Reading the interface between a nanobody and a bacterial HMA domain

The surface this nanobody covers belongs to a bacterial HMA domain-containing protein. It runs from a lysine-rich helix, across a loop containing proline and glycine, to the start of a strand, with glutamates and an arginine alongside.

Target sequence: MQKNIYNLNNLTCEACIKLSKIKLSKIPGVHKVEIDSDGKTEVYAERIVPKEEVQEALSDTDYQVK

Starting nanobody: EVQLVESGGGLVQAGGSLRLSCAASGFTSSDYIGYWYRQAPGKEREWVAAISSKGRAYYADSVKGRFTISRDNSKNTVYLQMNSLKPEDTAVYYCNVREVLLTGDIRPYWGQGTQVTVSS

Modelled complex:
């Protein structure tokens, strides 16, 4: 179990957070995703999830991984 | 009701091959992530491979280059092709499928496991 921490920009609404959670939960190996109102994102997974995979999962959105 | 049934386990000599199957029933779509795990005697269950709903595969380092995960969405079946088997691959192999809910929460389903024994 690996805890991966990221910060997402442009999460301006509750629906945006929920959509991001759904998209990140579909990354293979991911067990749980938590996103707070400030964009702090915790991804619990079987493997290290590179920042690039997180950004790719959100590539059809305006949300940015820092 | 969702059910996962593994098959294809057995006894094989080192260097040999086996193909595991996991038939999933009760799903209304193929929008789930398929997984294989294994548990050797006296060890904790470990992740082996994952495959996205679109077919992109991921592997634990210990099996890269030897194992191949695949899926046939028309049959709701996930496969694990195991080549170049070693005695340390001996374990009960479990199919796991994860469904992402509209809330973003993840719902897992597990099979009962199939024994793989690799003799030297």
């Amino acid at each position: 179990m690996q805890k991966n921490i990221y910060n997402l920009n442009n999460l301006t609404c509750e629906a945006c957070i929920k959509l991001s959670k759904i998209k990140l939960s579909k990354i293979p190996g991911v067990h749980k995703v938590e996103i707070d109102s400030d964009g702090k994102t915790e991804v619990y997974a079987e493997r290290i999830v590179p920042k690039e995979e997180v950004q790719e999962a959100l590539s059809d959105t305006d949300y940015q991984v820092k | 009701e969702v059910q996962l049934v593994e098959s294809g386990g057995g006894l094989v000599q080192a260097g040999g091959s086996l193909r595991l199957s996991c038939a999933a029933s009760g799903f209304t779509s193929s929008d789930y992530i398929g997984y294989w795990y294994r548990q050797a005697p006296g060890k904790e269950r470990e992740w082996v491979a994952a495959i996205s709903s679109k077919g992109r595969a991921y592997y634990a380092d210990s099996v890269k280059g030897r194992f191949t995960i695949s899926r046939d969405n028309s049959k709701n079946t996930v496969y694990l092709q195991m080549n170049s088997l070693k005695p340390e691959d001996t374990a009960v192999y479990y199919c796991n499928v994860r469904e992402v809910l509209l809330t973003g929460d993840i719902r897992p389903y597990w099979g009962q496991g199939t024994q793989v024994t690799v003799s030297s």

All structures and outcomes here are computed, and none has been checked by experiment. Numbering is sequential along each chain and follows no antibody scheme. Mutations are always in the binder, and each mutant is compared with the template, meaning the best design so far.

Mutant 1. Problem: Rate S52N with G104R for predicted binding: helps, hurts, or neutral? Solution: Hurts, badly. In the template, S52 in CDR2 grazes target P28, and the backbone of G104 in CDR3 hydrogen-bonds to target S25. The mutant has no reliable docked position. Arginine may crowd the helix and repel its lysines, although S52N could share the blame.

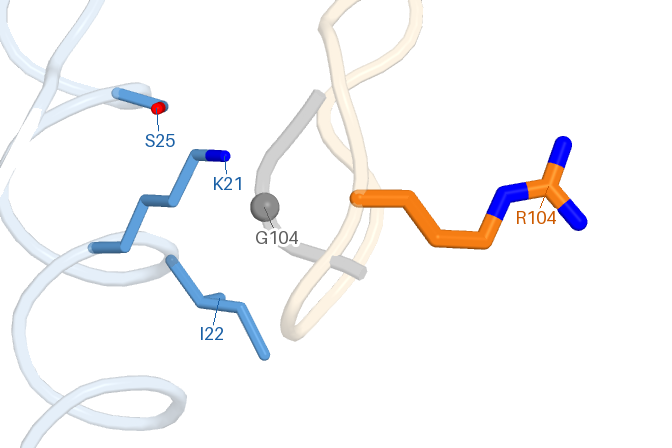
G104R laid onto the template's pose near target K21, I22 and S25, with the old side chain gray, the new one orange and target residues blue. Each close-up shows one of several predicted models, with close polar atoms joined by dashes; the discussion ignores those that don't recur across predictions.

Mutant 2. Problem: Do R56W and I106F loosen the binder's predicted hold on the target? Solution: Yes, the modelled hold is reduced. R56 in CDR2 normally forms a salt bridge with target E56, while I106 in CDR3 rests against target S25, V30 and H31. Tryptophan cannot supply the charge, and phenylalanine may be too bulky. Either could explain why the mutant's placement becomes uncertain.

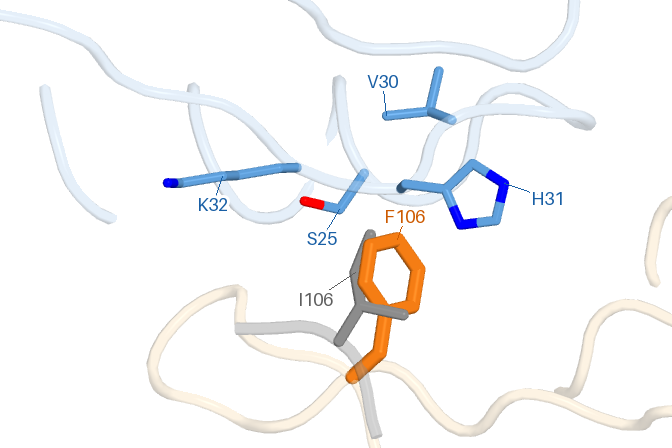
I106F beside target S25, V30, H31 and K32.

Mutant 3. Problem: True or false: G104P is predicted to outperform the template in binding. Solution: False, it is expected to underperform. No convincing complex emerges. Glycine allows backbone shapes that proline's ring forbids, so CDR3 probably struggles to present its hydrogen bond to target S25.

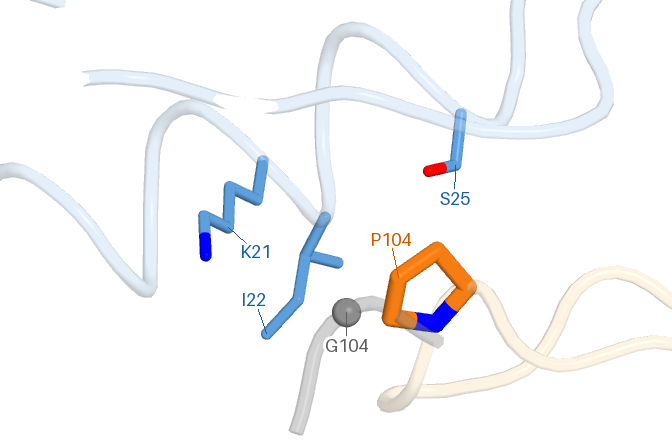
G104P beside target K21, I22 and S25.

Mutant 4. Problem: Do I33F and I106R give better predicted affinity than the template has? Solution: No, far poorer predicted affinity. I33 in CDR1 lies against target K26 and P28, and I106 against target S25, V30 and H31. Both compact, branched side chains become larger, one gaining a charge, and the binder no longer docks reliably. This pair cannot tell us which matters more.

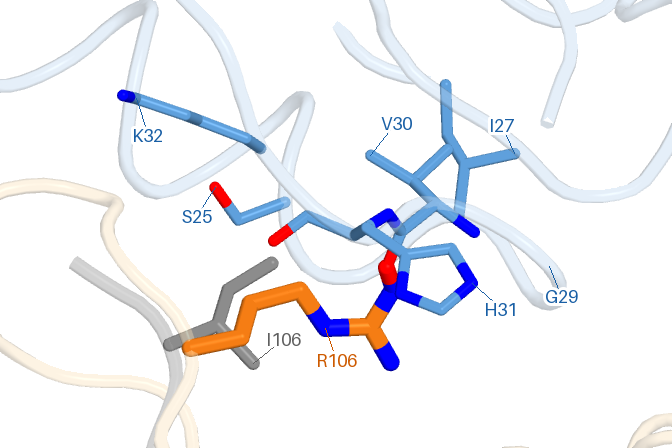
I106R beside target S25, V30, H31 and K32.

Mutant 5. Problem: How do S52D and T103D rate for predicted binding? Solution: Neutral, so the template stays. D52 sits more closely against target P28 than serine does. In CDR3, D103 only brushes target K18, K21 and I22, just like threonine. An acid near lysines looks attractive, but no steady salt bridge appears.

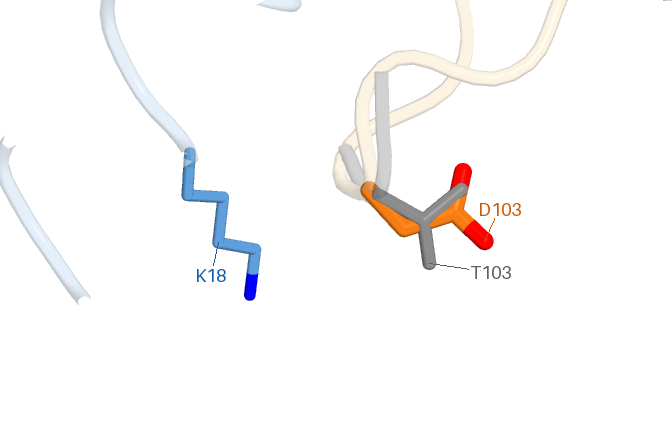
T103D near target K18.

Mutant 6. Problem: Does Y35N reduce how well the binder is expected to hold the target? Solution: No, the predicted hold becomes firmer, and this mutant becomes the template. Y35 in CDR1 presses on target G29 and hydrogen-bonds to its backbone, whereas N35 hardly reaches it. Meanwhile, binder A50 gains contact with target P28. Removing the large ring plausibly lets this target loop settle closer, outweighing the lost bond.

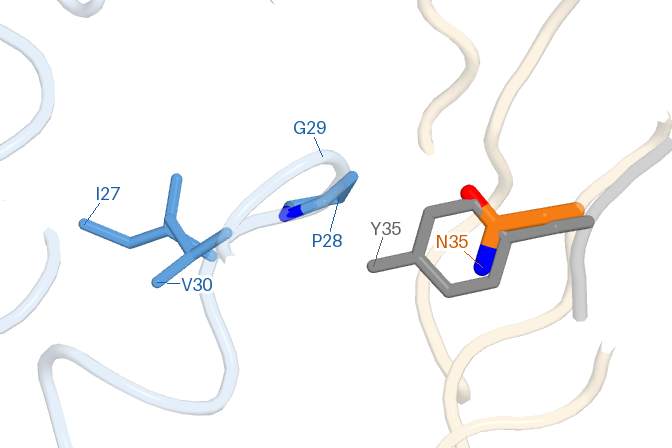
Y35N beside target I27, P28, G29 and V30.

Mutant 7. Problem: True or false: adding S52D and I106T beats the template in predicted binding. Solution: False, the two roughly tie, and neither mutation is kept. D52 retains serine's contact with target P28. T106 trades isoleucine's packing for a hydrogen bond to the backbone of target H31. Binder Y37 also gains a bond to that histidine, while binder R98 loses its salt bridge to target E46. The gains and losses seem to cancel.

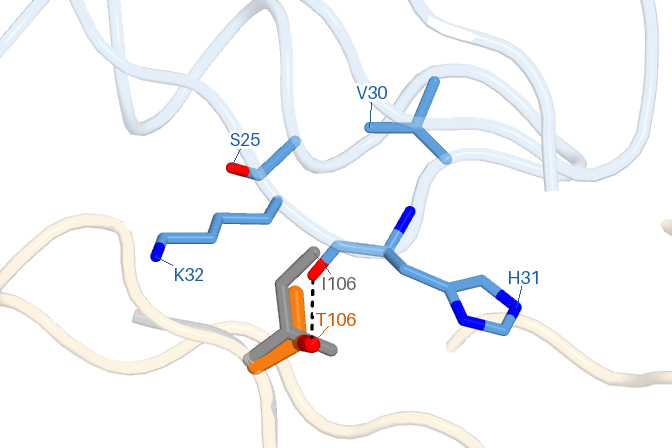
I106T beside target S25, V30, H31 and K32.

Mutant 8. Problem: Is better affinity predicted with R98L and I106N? Solution: No, the computed affinity is much poorer. In the template, R98 in CDR3 touches target H31 and pairs with target E46, while I106 covers the neighbouring patch. The mutant finds no dependable orientation. Leucine cannot make the salt bridge, and asparagine lacks the branch next to the backbone that isoleucine and threonine share, but their effects are not separated.

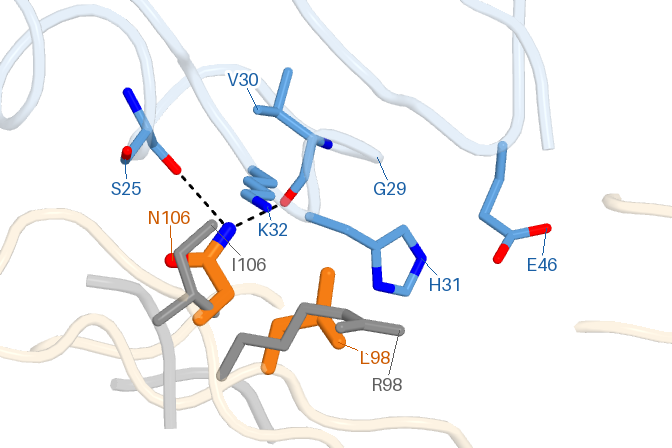
I106N and R98L near target S25, V30, H31 and E46.

Mutant 9. Problem: Rate I51Y with R56N: is it predicted to help, hurt, or do neither? Solution: It hurts, leaving the docking uncertain. I51 in CDR2 has no steady target contact, so tyrosine might act by disturbing the binder itself. N56 lacks the charge that pairs with target E56. Both R56 replacements point to a useful salt bridge, though each comes with a second mutation.

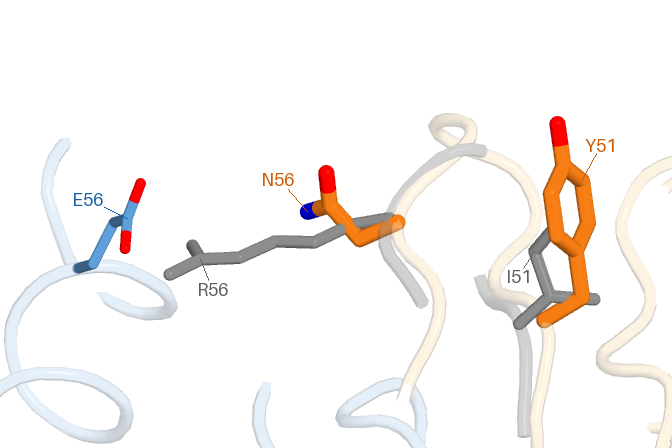
R56N and I51Y, shown with target E56.

Mutant 10. Problem: Does I106R alone weaken the predicted hold? Solution: Yes, the modelled hold is greatly reduced. Isoleucine's fit against target S25, V30 and H31 gives way to a complex that cannot be placed with confidence. Here one mutation is sufficient. A long, positive side chain probably suits this compact patch poorly, especially with target K32 nearby.

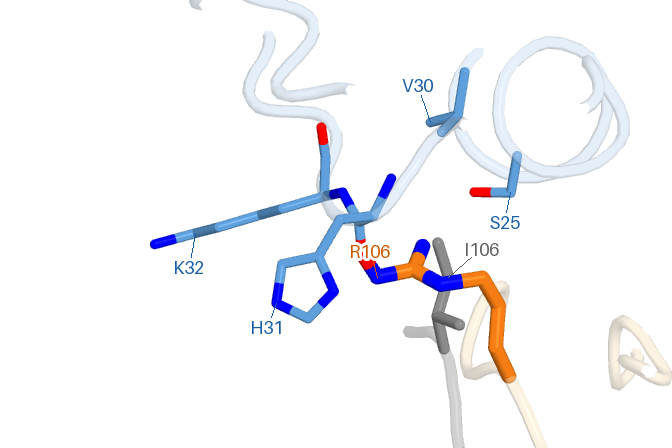
I106R beside target S25, V30, H31 and K32.

Mutant 11. Problem: True or false: Y58F with R98T should outperform the template in modelled binding. Solution: True, and both mutations carry forward. F58 in CDR2 keeps tyrosine's packing against target P28, R47 and E53, losing the hydrogen bond to E53. T98 gives up arginine's contacts with target H31 and E46, while framework Y37 gains a hydrogen bond to target H31. The shorter side chain may make room for that bond, but neither mutation can be credited alone. The R98 salt bridge is evidently dispensable here.

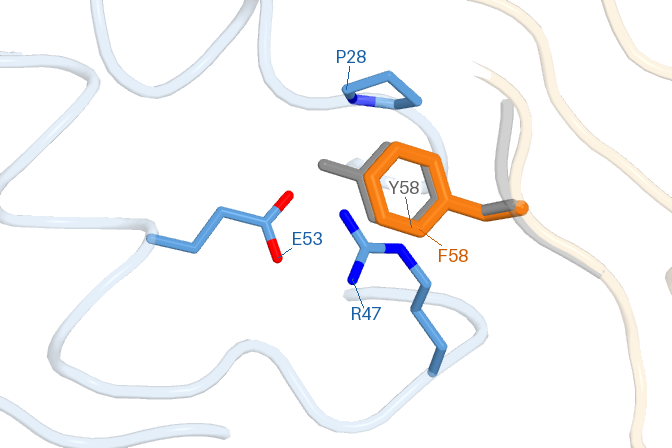
Y58F beside target P28, R47 and E53.

Mutant 12. Problem: Do E99T and T103S improve on the template's predicted affinity? Solution: Yes, better affinity is predicted, and both join the template. Neither residue at CDR3 position 99 steadily touches the target. S103 skims target K18 and K21, losing threonine's faint contact with target I22. These contacts do not explain the gain, which might come from the loop's own shape.

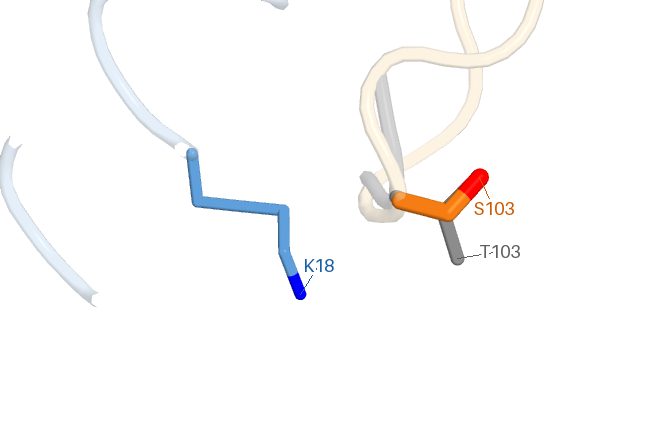
T103S near target K18.

Mutant 13. Problem: What rating do F58D and V100W earn for predicted binding? Solution: They hurt severely, and no trustworthy binding mode remains. Aspartate removes the ring lying on target P28, R47 and E53, and puts a negative charge near that glutamate. V100 in CDR3 nestles among target I22, S25 and K26, where tryptophan may not fit. Either change could be responsible.

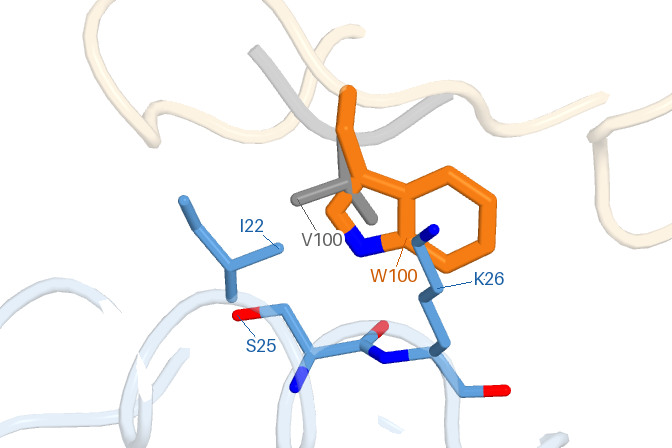
V100W laid onto the template's pose beside target I22, S25 and K26.

Mutant 14. Problem: Is the hold expected to slacken with S52P and G104A? Solution: Yes, the predicted hold is far weaker. A104 keeps the backbone bond to target S25 and adds packing on target K21 and I22, but P52 largely withdraws from target P28. Elsewhere, binder D31 loses its salt bridge to target K26, binder I33 leaves target P28, and binder Y37 loses its bond to target H31. The added methyl or the rigid proline may shift the whole binder, so a local gain accompanies wider losses.

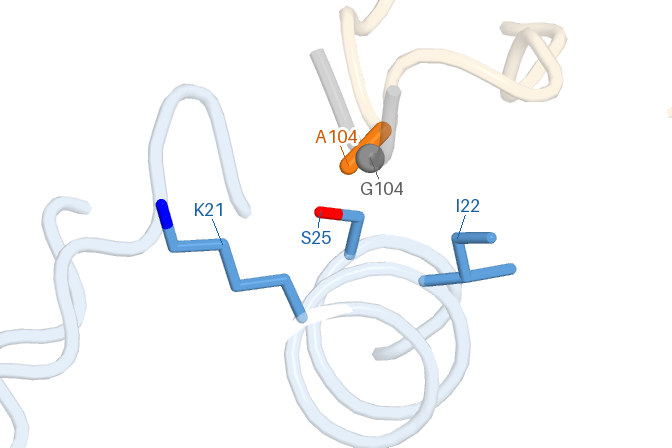
G104A beside target K21, I22 and S25.

Mutant 15. Problem: True or false: S103D with D105Q surpasses the template in predicted binding. Solution: False, it is expected to fall short. D105 in CDR3 forms a salt bridge with target K21, which neutral Q105 merely brushes. D103, like serine, stays in faint contact with target K18 and K21. Moving the negative charge two positions apparently fails to replace a well-placed ion pair.

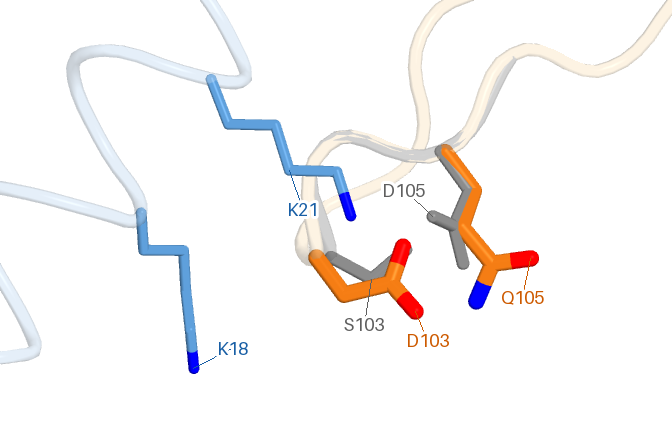
S103D and D105Q near target K18 and K21.

Mutant 16. Problem: Do I51L and S103G bring better predicted affinity? Solution: No, much poorer predicted affinity. L51 loses isoleucine's slight touch on target P28, while G103 grazes target I22 as well as K18 and K21. Such small contact changes do not account for the drop. Altered support for CDR2 or a floppier CDR3 is possible.

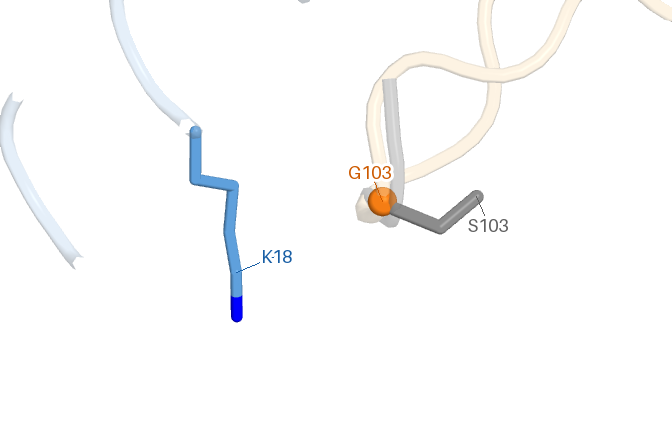
S103G near target K18.

Mutant 17. Problem: Rate I33L with I106R for predicted binding: helpful, harmful, or neutral? Solution: Very harmful. L33 keeps isoleucine's contact with target K26 but loses target P28. R106 still lies against target S25 and H31, and exchanges packing on target V30 for hydrogen bonds to the backbones of V30 and H31. Those bonds do not rescue the mutant, consistent with the other designs carrying arginine here.

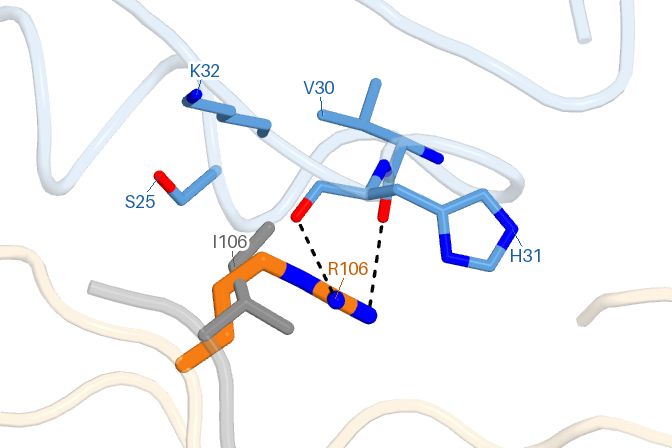
I106R beside target S25, V30, H31 and K32.

The best design overall is mutant 12, which carries Y35N, Y58F, R98T, E99T and T103S. Its predicted binding is far better than the starting nanobody's, although confidence in its interface is only moderate.

Final nanobody: EVQLVESGGGLVQAGGSLRLSCAASGFTSSDYIGNWYRQAPGKEREWVAAISSKGRAFYADSVKGRFTISRDNSKNTVYLQMNSLKPEDTAVYYCNVTTVLLSGDIRPYWGQGTQVTVSS

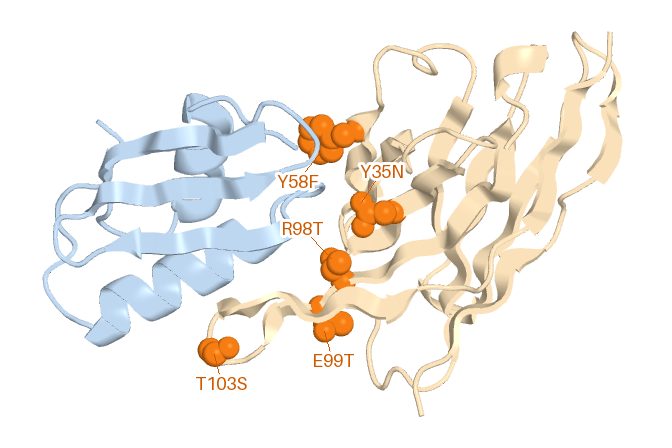
The whole final complex, with the target pale blue, the binder pale orange and side chains that differ from the start as orange spheres.

What does this target want? The predictions favor close packing around target P28, supplied by binder I33, A50, S52 and an aromatic ring at 58, with the smaller asparagine in place of tyrosine at 35. Along the helix and strand, they favor compact, branched V100 and I106, plus glycine at 104 for the backbone bond to target S25. Threonine at 106 is tolerated in the one pairing tried.

The favored design also keeps three salt bridges: binder D31 to target K26, binder D105 to target K21, and binder R56 to target E56. In the framework, Y37 hydrogen-bonds to target H31 and E46, and W47 lies against target E46 and R47.

The predictions argue most directly against arginine at binder position 106 and proline at 104. Paired mutations also caution against bulk at 33, 100 and 104, an acid at 58, and removing the charge at 56 or 105. Positions 51 and 103 deserve care despite their faint contacts. Throughout, the predictions favor a good overall fit above any single added hydrogen bond.